Client: The target is an ATP-binding region ATPase domain protein from Cyanophyceae, possibly just one domain of it: MNASPIESPQAIIFELCLPNQLSELERLNPWLEECAVTIGLSTRGTFRLQLLLEEVVMNIFENAYPNGGEHLIDIQLMARDTGLTIRIEDDGVAFDQTIVPEKAPISGLEEVQIGGIGLQLVHSYSDQQEYMRQDSKNILTLHLTDHDSEEN

The starting minibinder is: MKTFKEIFEEVEEILEEISPEADEGFKKFRKKIEKILPEDSEIDLLALKAKVRILVKKARYKDKKNGENNSYYFDLLFKVIN

Structure prediction before any mutation:
Amino acid sequence: MNASPIESPQAIIFELCLPNQLSELERLNPWLEECAVTIGLSTRGTFRLQLLLEEVVMNIFENAYPNGGEHLIDIQLMARDTGLTIRIEDDGVAFDQTIVPEKAPISGLEEVQIGGIGLQLVHSYSDQQEYMRQDSKNILTLHLTDHDSEEN
Amino acid sequence: MKTFKEIFEEVEEILEEISPEADEGFKKFRKKIEKILPEDSEIDLLALKAKVRILVKKARYKDKKNGENNSYYFDLLFKVIN
């Protein structure tokens, strides 16, 4: 007889593995929609989560693999009563998304201004961001807490 | 001052010239925003800028081997959303 986890909040874990191909990015939002329904996220919470992770994954596609090749991006979403923890791993070159690249190419002045927008999104749409380079992997951890459970 | 609707329509006009896929993606984004916010409410400008950036980058990535440079359209988008 298995002990019921009803007495303590369960952590619900979702995993997605994306090849480093732009066409695979289309899988992200439907997957997050399924997670959001299961977790009971509000429409606003779902919207913010989708935009946040689309930004994060697009940054990996753009920066992690300057020499190309076939690679996998691993995404884990852990939901608890206190909030969400999202862990995104890639095996690309070292690239810390929590830091604005101040040395963008000159021809990309508009791109530098636009690039800062991504970092602002990550910092505005998550409560805490942690970056770690370990075992030749970039590991980004994002924490989102209770604010998505606000009344209507 | 431009309204939520005016900003979205201007962005859609520019994106249509860059990429039909980007235009379609933005229209879906607009529908999501409209479910969250009343038509007259202040738009989350950061979300708008981020989505436009993502859509433009996806369009450029898809067209990369054709070598298209659309810097004029990027300047227009930047003016509309700033």

What is the site like?

Consultant: It is largely helical, with hydrophobic target residues such as Phe47, Leu51 and Leu121 alongside acidic Glu54, Glu55 and Glu62. The binder meets it mainly through its second and third helices. All structures and outcomes here come from computation, not laboratory measurement. Each step is compared with the best design so far.

Client: The binder's Phe29, in helix two, rests against target Phe47. What about valine in place of Phe29?

Consultant: Predicted affinity decreases sharply. Valine keeps no steady target contact, and binder Lys32 loses its hydrogen bond to target Gln50. The small side chain probably cannot reach the target's ring.

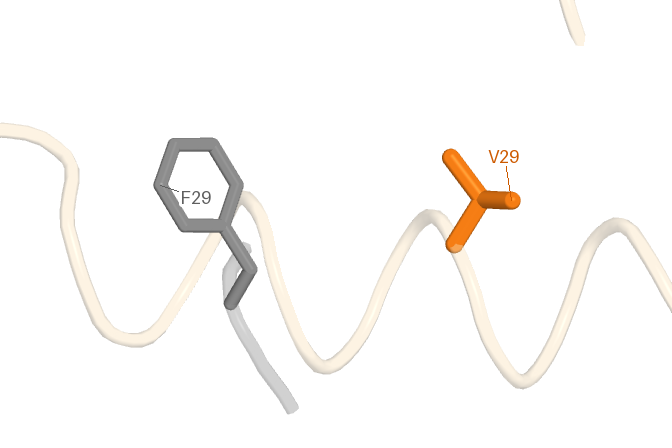
Valine in place of Phe29, with no target residue near enough to draw; close-ups show old side chains gray, new ones orange and target residues blue. Throughout, dashed lines are the polar contacts of just the one model drawn; the discussion ignores those that don't recur across predictions.

Client: And arginine in place of Lys58? That helix-three lysine touches target Leu22 and Leu25 and forms a salt bridge with Glu54.

Consultant: This is computed to be unfavorable. Arginine retains both leucine contacts but pairs with target Glu26 instead. Its larger head may fit less comfortably here.

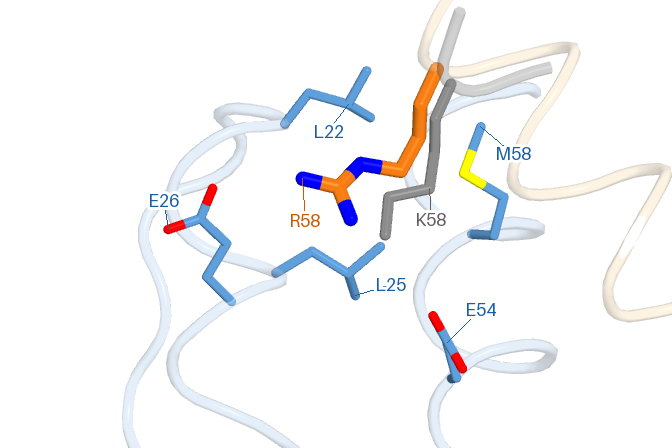
Arginine in place of Lys58, near target Leu22, Leu25, Glu26 and Glu54.

Client: Binder Lys51, also in helix three, lies against target Leu51 and pairs with Glu54. What does serine in place of Lys51 do?

Consultant: It brings a large decrease in predicted affinity, and the binder's placement becomes uncertain. Serine presumably lacks both the hydrocarbon stem for the leucine and the charge for the glutamate.

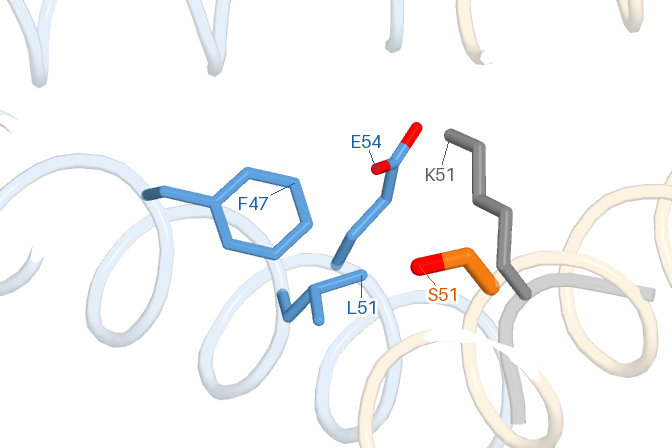
Serine in place of Lys51, with target Phe47, Leu51 and Glu54.

Client: What about glutamate in place of Leu37, a loop residue that only grazes target Arg44?

Consultant: Predicted affinity increases, so Glu37 is carried forward. It too only grazes Arg44. Binder Leu46 gains contact with target Ile117, while binder Arg53 loses a hydrogen bond to the target's backbone. The contacts don't clearly explain the gain.

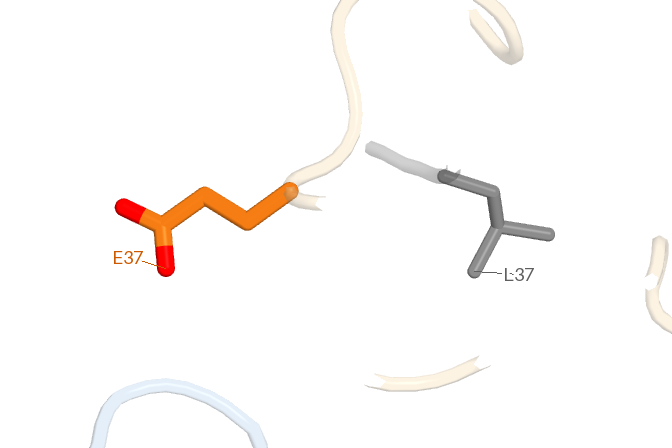
Glutamate in place of Leu37, with no target residue near enough to draw.

Client: In helix three, Lys57 touches target Met58 and pairs with Glu62. How does arginine in place of Lys57 fare?

Consultant: The replacement is computed to be favorable and is kept. Arginine holds those contacts and adds a salt bridge to target Glu55 and a hydrogen bond to Asn59. Its broad head can engage several partners, though that need not be the cause.

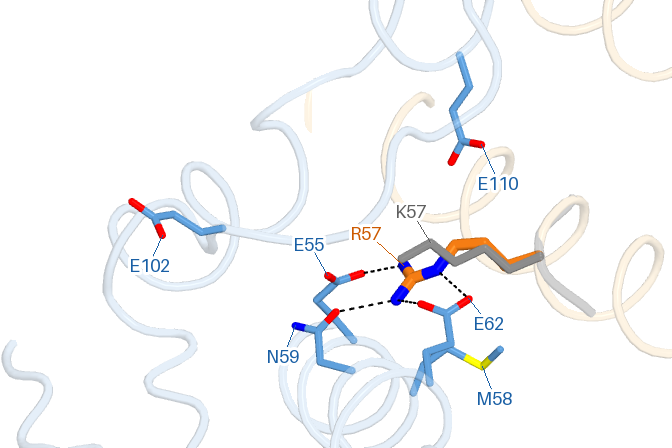
Arginine in place of Lys57, among target Glu55, Met58, Asn59 and Glu62.

Client: Further along that helix, Tyr61 leans on target Leu22. Does phenylalanine in place of Tyr61 matter?

Consultant: Predicted affinity is about the same, and tyrosine stays. Either ring meets Leu22, suggesting the hydroxyl contributes little.

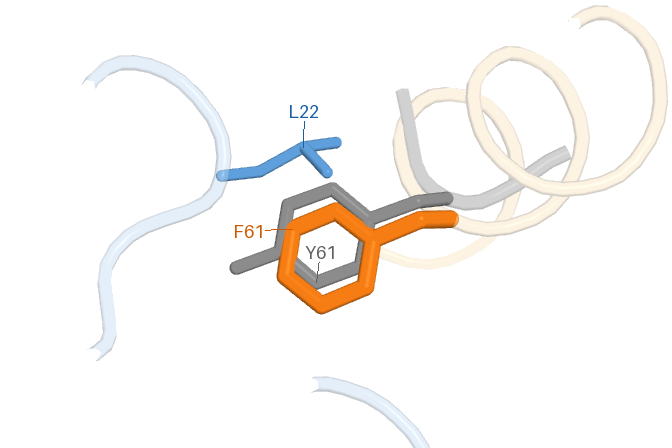
Phenylalanine in place of Tyr61, beside target Leu22.

Client: And glutamate in place of Asp40, a loop residue that brushes target Arg44?

Consultant: That is computed to be neutral and is not adopted. The longer acid finds no steady partner, so this position seems peripheral.

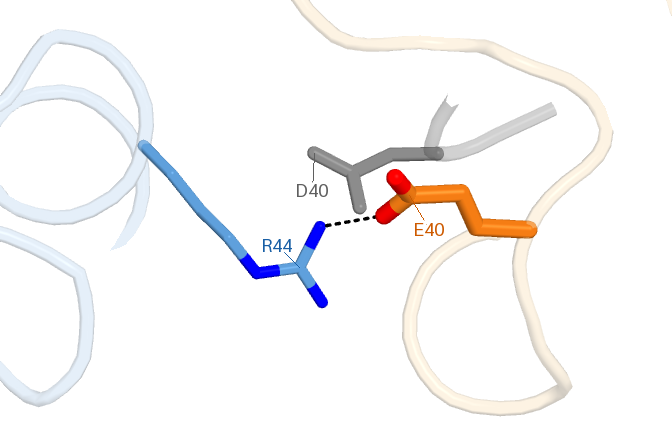
Glutamate in place of Asp40, with target Arg44.

Client: What of histidine in place of Lys51, the lysine that meets target Leu51 and Glu54?

Consultant: Predicted affinity decreases steeply. Histidine hardly reaches Leu51 and makes no salt bridge, and several contacts elsewhere disappear. Shorter and mostly uncharged, it seems to lack what serine lacked.

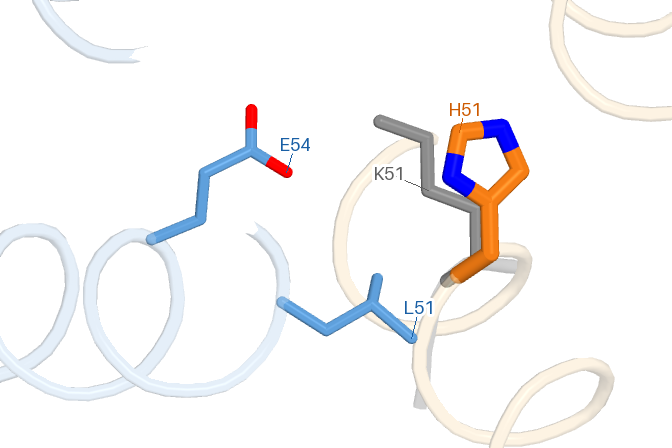
Histidine in place of Lys51, near target Leu51 and Glu54.

Client: In the binder's fourth helix, Phe78 contacts target Glu110 and Ile114. What happens with serine in place of Phe78?

Consultant: It is computed to be unfavorable. Serine has no lasting target contact, and binder Leu46 parts from target Ile117. The ring probably supports this edge of the interface.

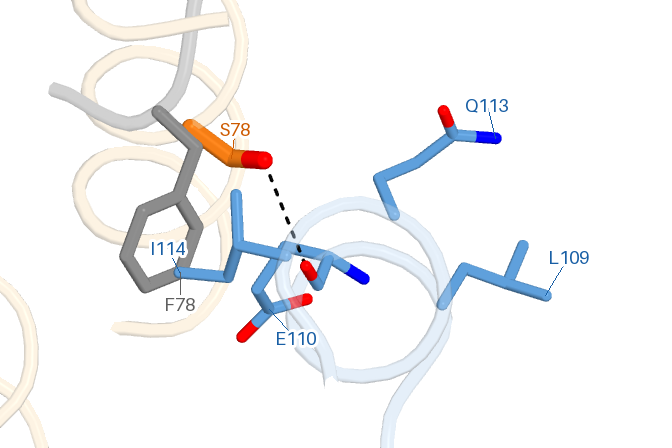
Serine in place of Phe78, with target Glu110 and Ile114.

Client: And leucine in place of Phe78, facing those same residues?

Consultant: The decrease in predicted affinity is large. Leucine also holds no steady contact, and the Ile117 contact goes again. Hydrophobicity alone seems insufficient without the ring's reach, though the contacts don't explain why leucine fares worse than serine.

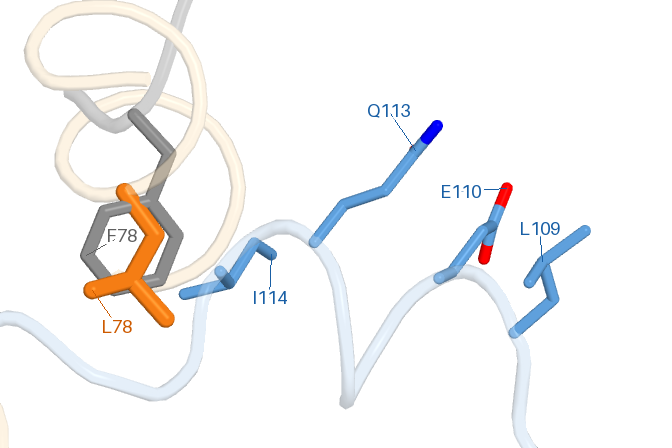
Leucine in place of Phe78, with target Glu110 and Ile114.

Client: Ile36, in helix two, nestles against target Arg44 and Phe47. What about aspartate in place of Ile36?

Consultant: This is computed to be strongly unfavorable. Aspartate loses Phe47 and scarcely meets Arg44. Despite the nearby positive charge, the spot apparently needs hydrophobic packing.

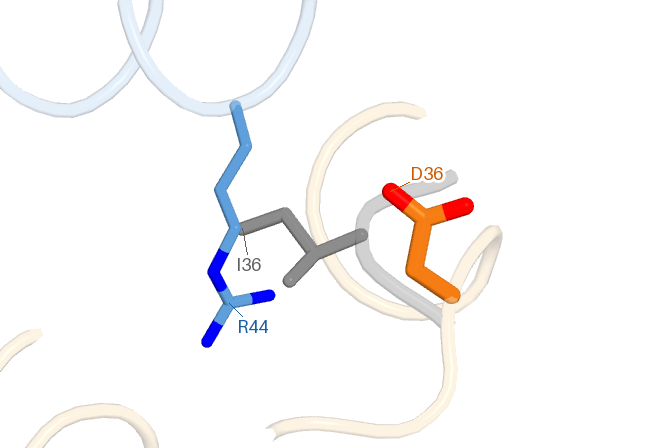
Aspartate in place of Ile36, near target Arg44.

Client: Ile33, in the same helix, also touches target Phe47. How about phenylalanine in place of Ile33?

Consultant: Predicted affinity increases, and Phe33 joins the best design so far. It still contacts Phe47, while binder Phe29 now reaches target Leu51, and binder Ile36 gains target Thr43 and a backbone hydrogen bond to Arg44. The larger ring may settle this whole hydrophobic cluster.

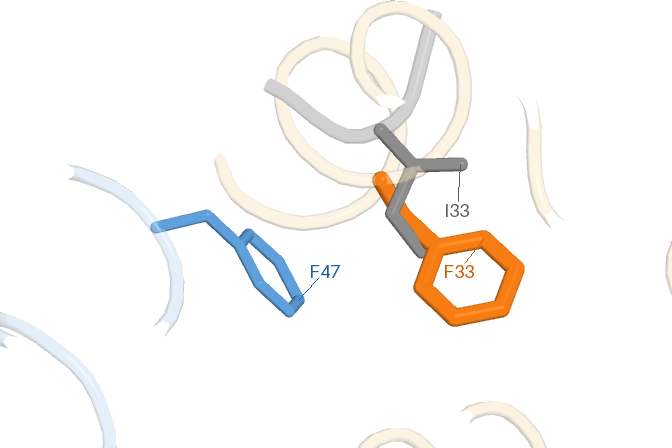
Phenylalanine in place of Ile33, beside target Phe47.

Client: Lys58 now touches target Leu22, Leu25 and Met58 and pairs with Glu54. What does glycine in place of Lys58 do?

Consultant: Predicted affinity is essentially unchanged, and lysine remains. Only faint contacts with Leu22 and Met58 survive, while binder Arg60 gains a salt bridge to target Glu110. The lysine looks dispensable, so arginine's earlier penalty may reflect poor fit rather than the lost Glu54 pairing.

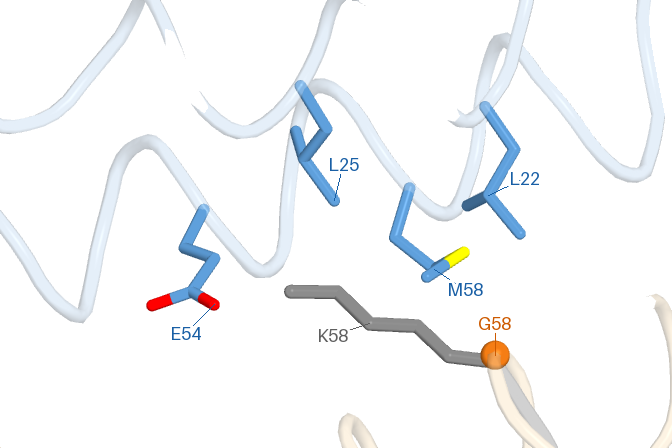
Glycine in place of Lys58, with target Leu22, Leu25, Glu54 and Met58.

Client: And threonine in place of Ala50, which sits in helix three against target Leu121?

Consultant: The computed effect is neutral, so alanine stays. Threonine additionally touches target Leu51 and Glu55. There seems to be room for it, but extra contacts need not help.

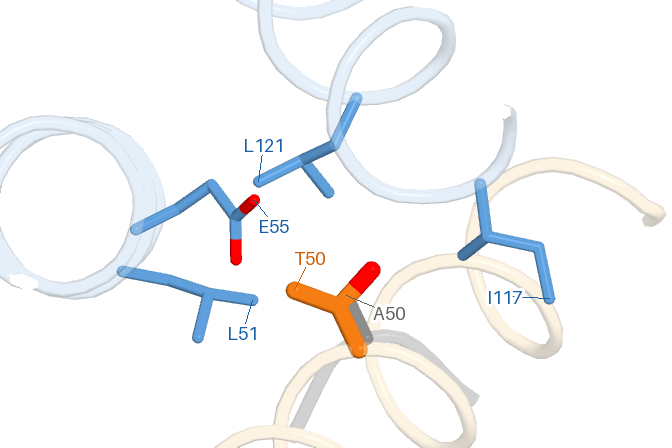
Threonine in place of Ala50, among target Leu51, Glu55 and Leu121.

Client: One turn along, Ile54 lies against target Glu54 and Glu55. What about tyrosine in place of Ile54?

Consultant: Here predicted affinity decreases. Tyrosine trades Glu55 for target Met58, and binder Lys58 loses its salt bridge to Glu54. The ring may be too bulky for this central position.

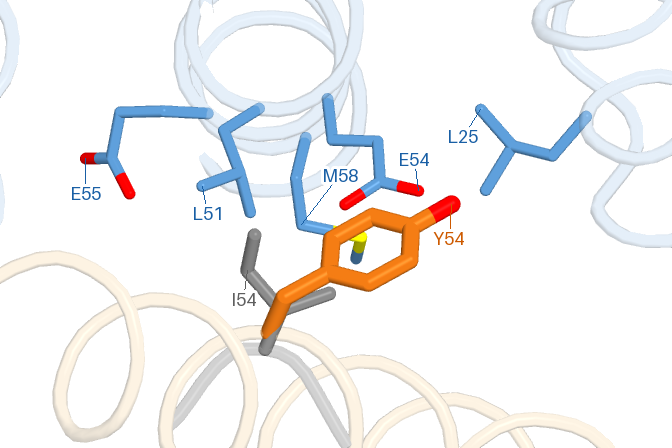
Tyrosine in place of Ile54, near target Glu54, Glu55 and Met58.

Client: Arg57 engages target Glu55, Met58, Asn59 and Glu62. What follows from alanine in place of Arg57?

Consultant: Predicted affinity holds about level, and arginine is retained. Alanine touches Met58 and Glu62 without any polar bonds, while binder Arg53 picks up a salt bridge to Glu62. That neighbor may compensate, so Arg57's bonds appear nonessential and do not by themselves explain its earlier gain.

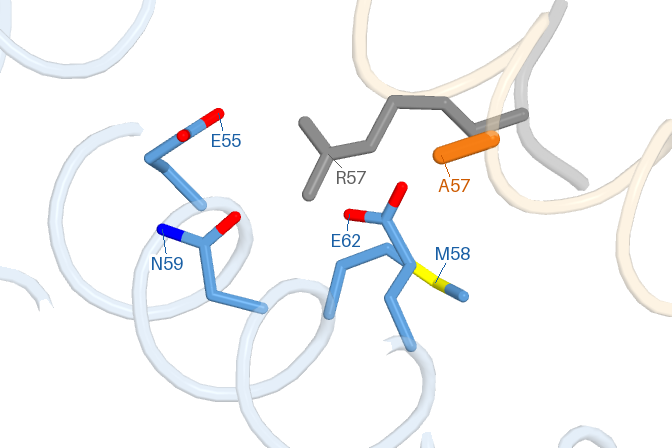
Alanine in place of Arg57, with target Glu55, Met58, Asn59 and Glu62.

Client: And lysine in place of Phe33, the ring resting on target Phe47?

Consultant: It is computed to be highly unfavorable. Lysine makes only glancing contact with Phe47, binder Phe29 loses target Leu51, and two bonds to target Arg44 vanish. A charge likely disrupts a cluster that accepts isoleucine and prefers phenylalanine.

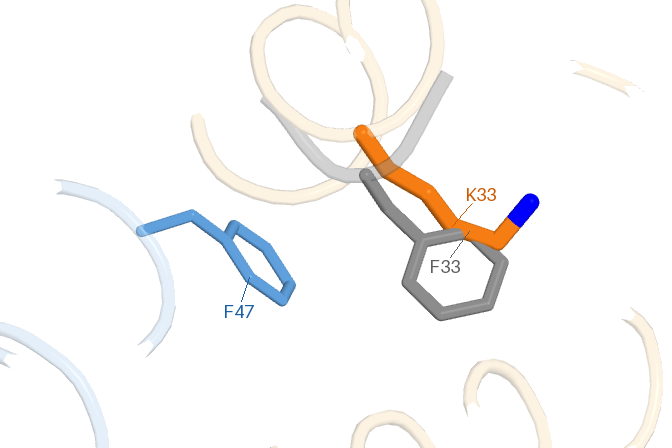
Lysine in place of Phe33, beside target Phe47.

Client: Which design is best overall?

Consultant: The one carrying Glu37, Arg57 and Phe33. Its predicted affinity is far above the starting design's, and its interface is modelled with confidence. Its sequence is: MKTFKEIFEEVEEILEEISPEADEGFKKFRKKFEKIEPEDSEIDLLALKAKVRILVRKARYKDKKNGENNSYYFDLLFKVIN

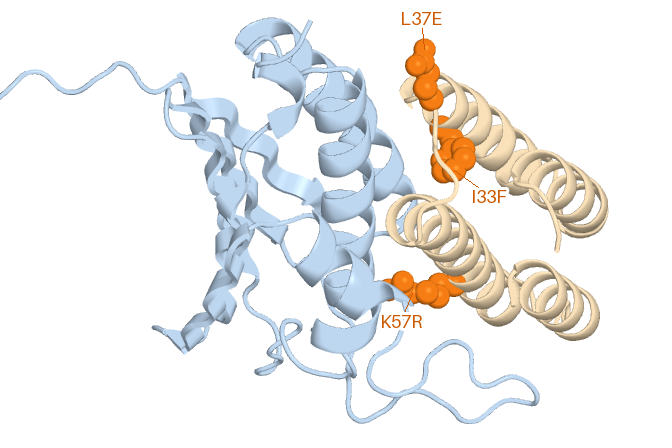
The final complex, with the target pale blue, the binder pale orange and the replaced side chains as orange spheres.

Client: So what does this target want from a binder?

Consultant: The predictions favor a hydrophobic cluster around target Phe47, with phenylalanines at binder positions 29 and 33 and isoleucine at 36. They also favor lysine at 51, spanning target Leu51 and Glu54, isoleucine over tyrosine at 54, and phenylalanine at 78. Glutamate is preferred to leucine at 37, and arginine to lysine at 57, although alanine serves about as well there. Positions 40, 50 and 61 tolerate the modest replacements tried, and 58 accepts glycine while disfavoring arginine. Above all, the predictions argue against putting charges at 33 or 36 and against shortening the side chains at 29, 51 or 78.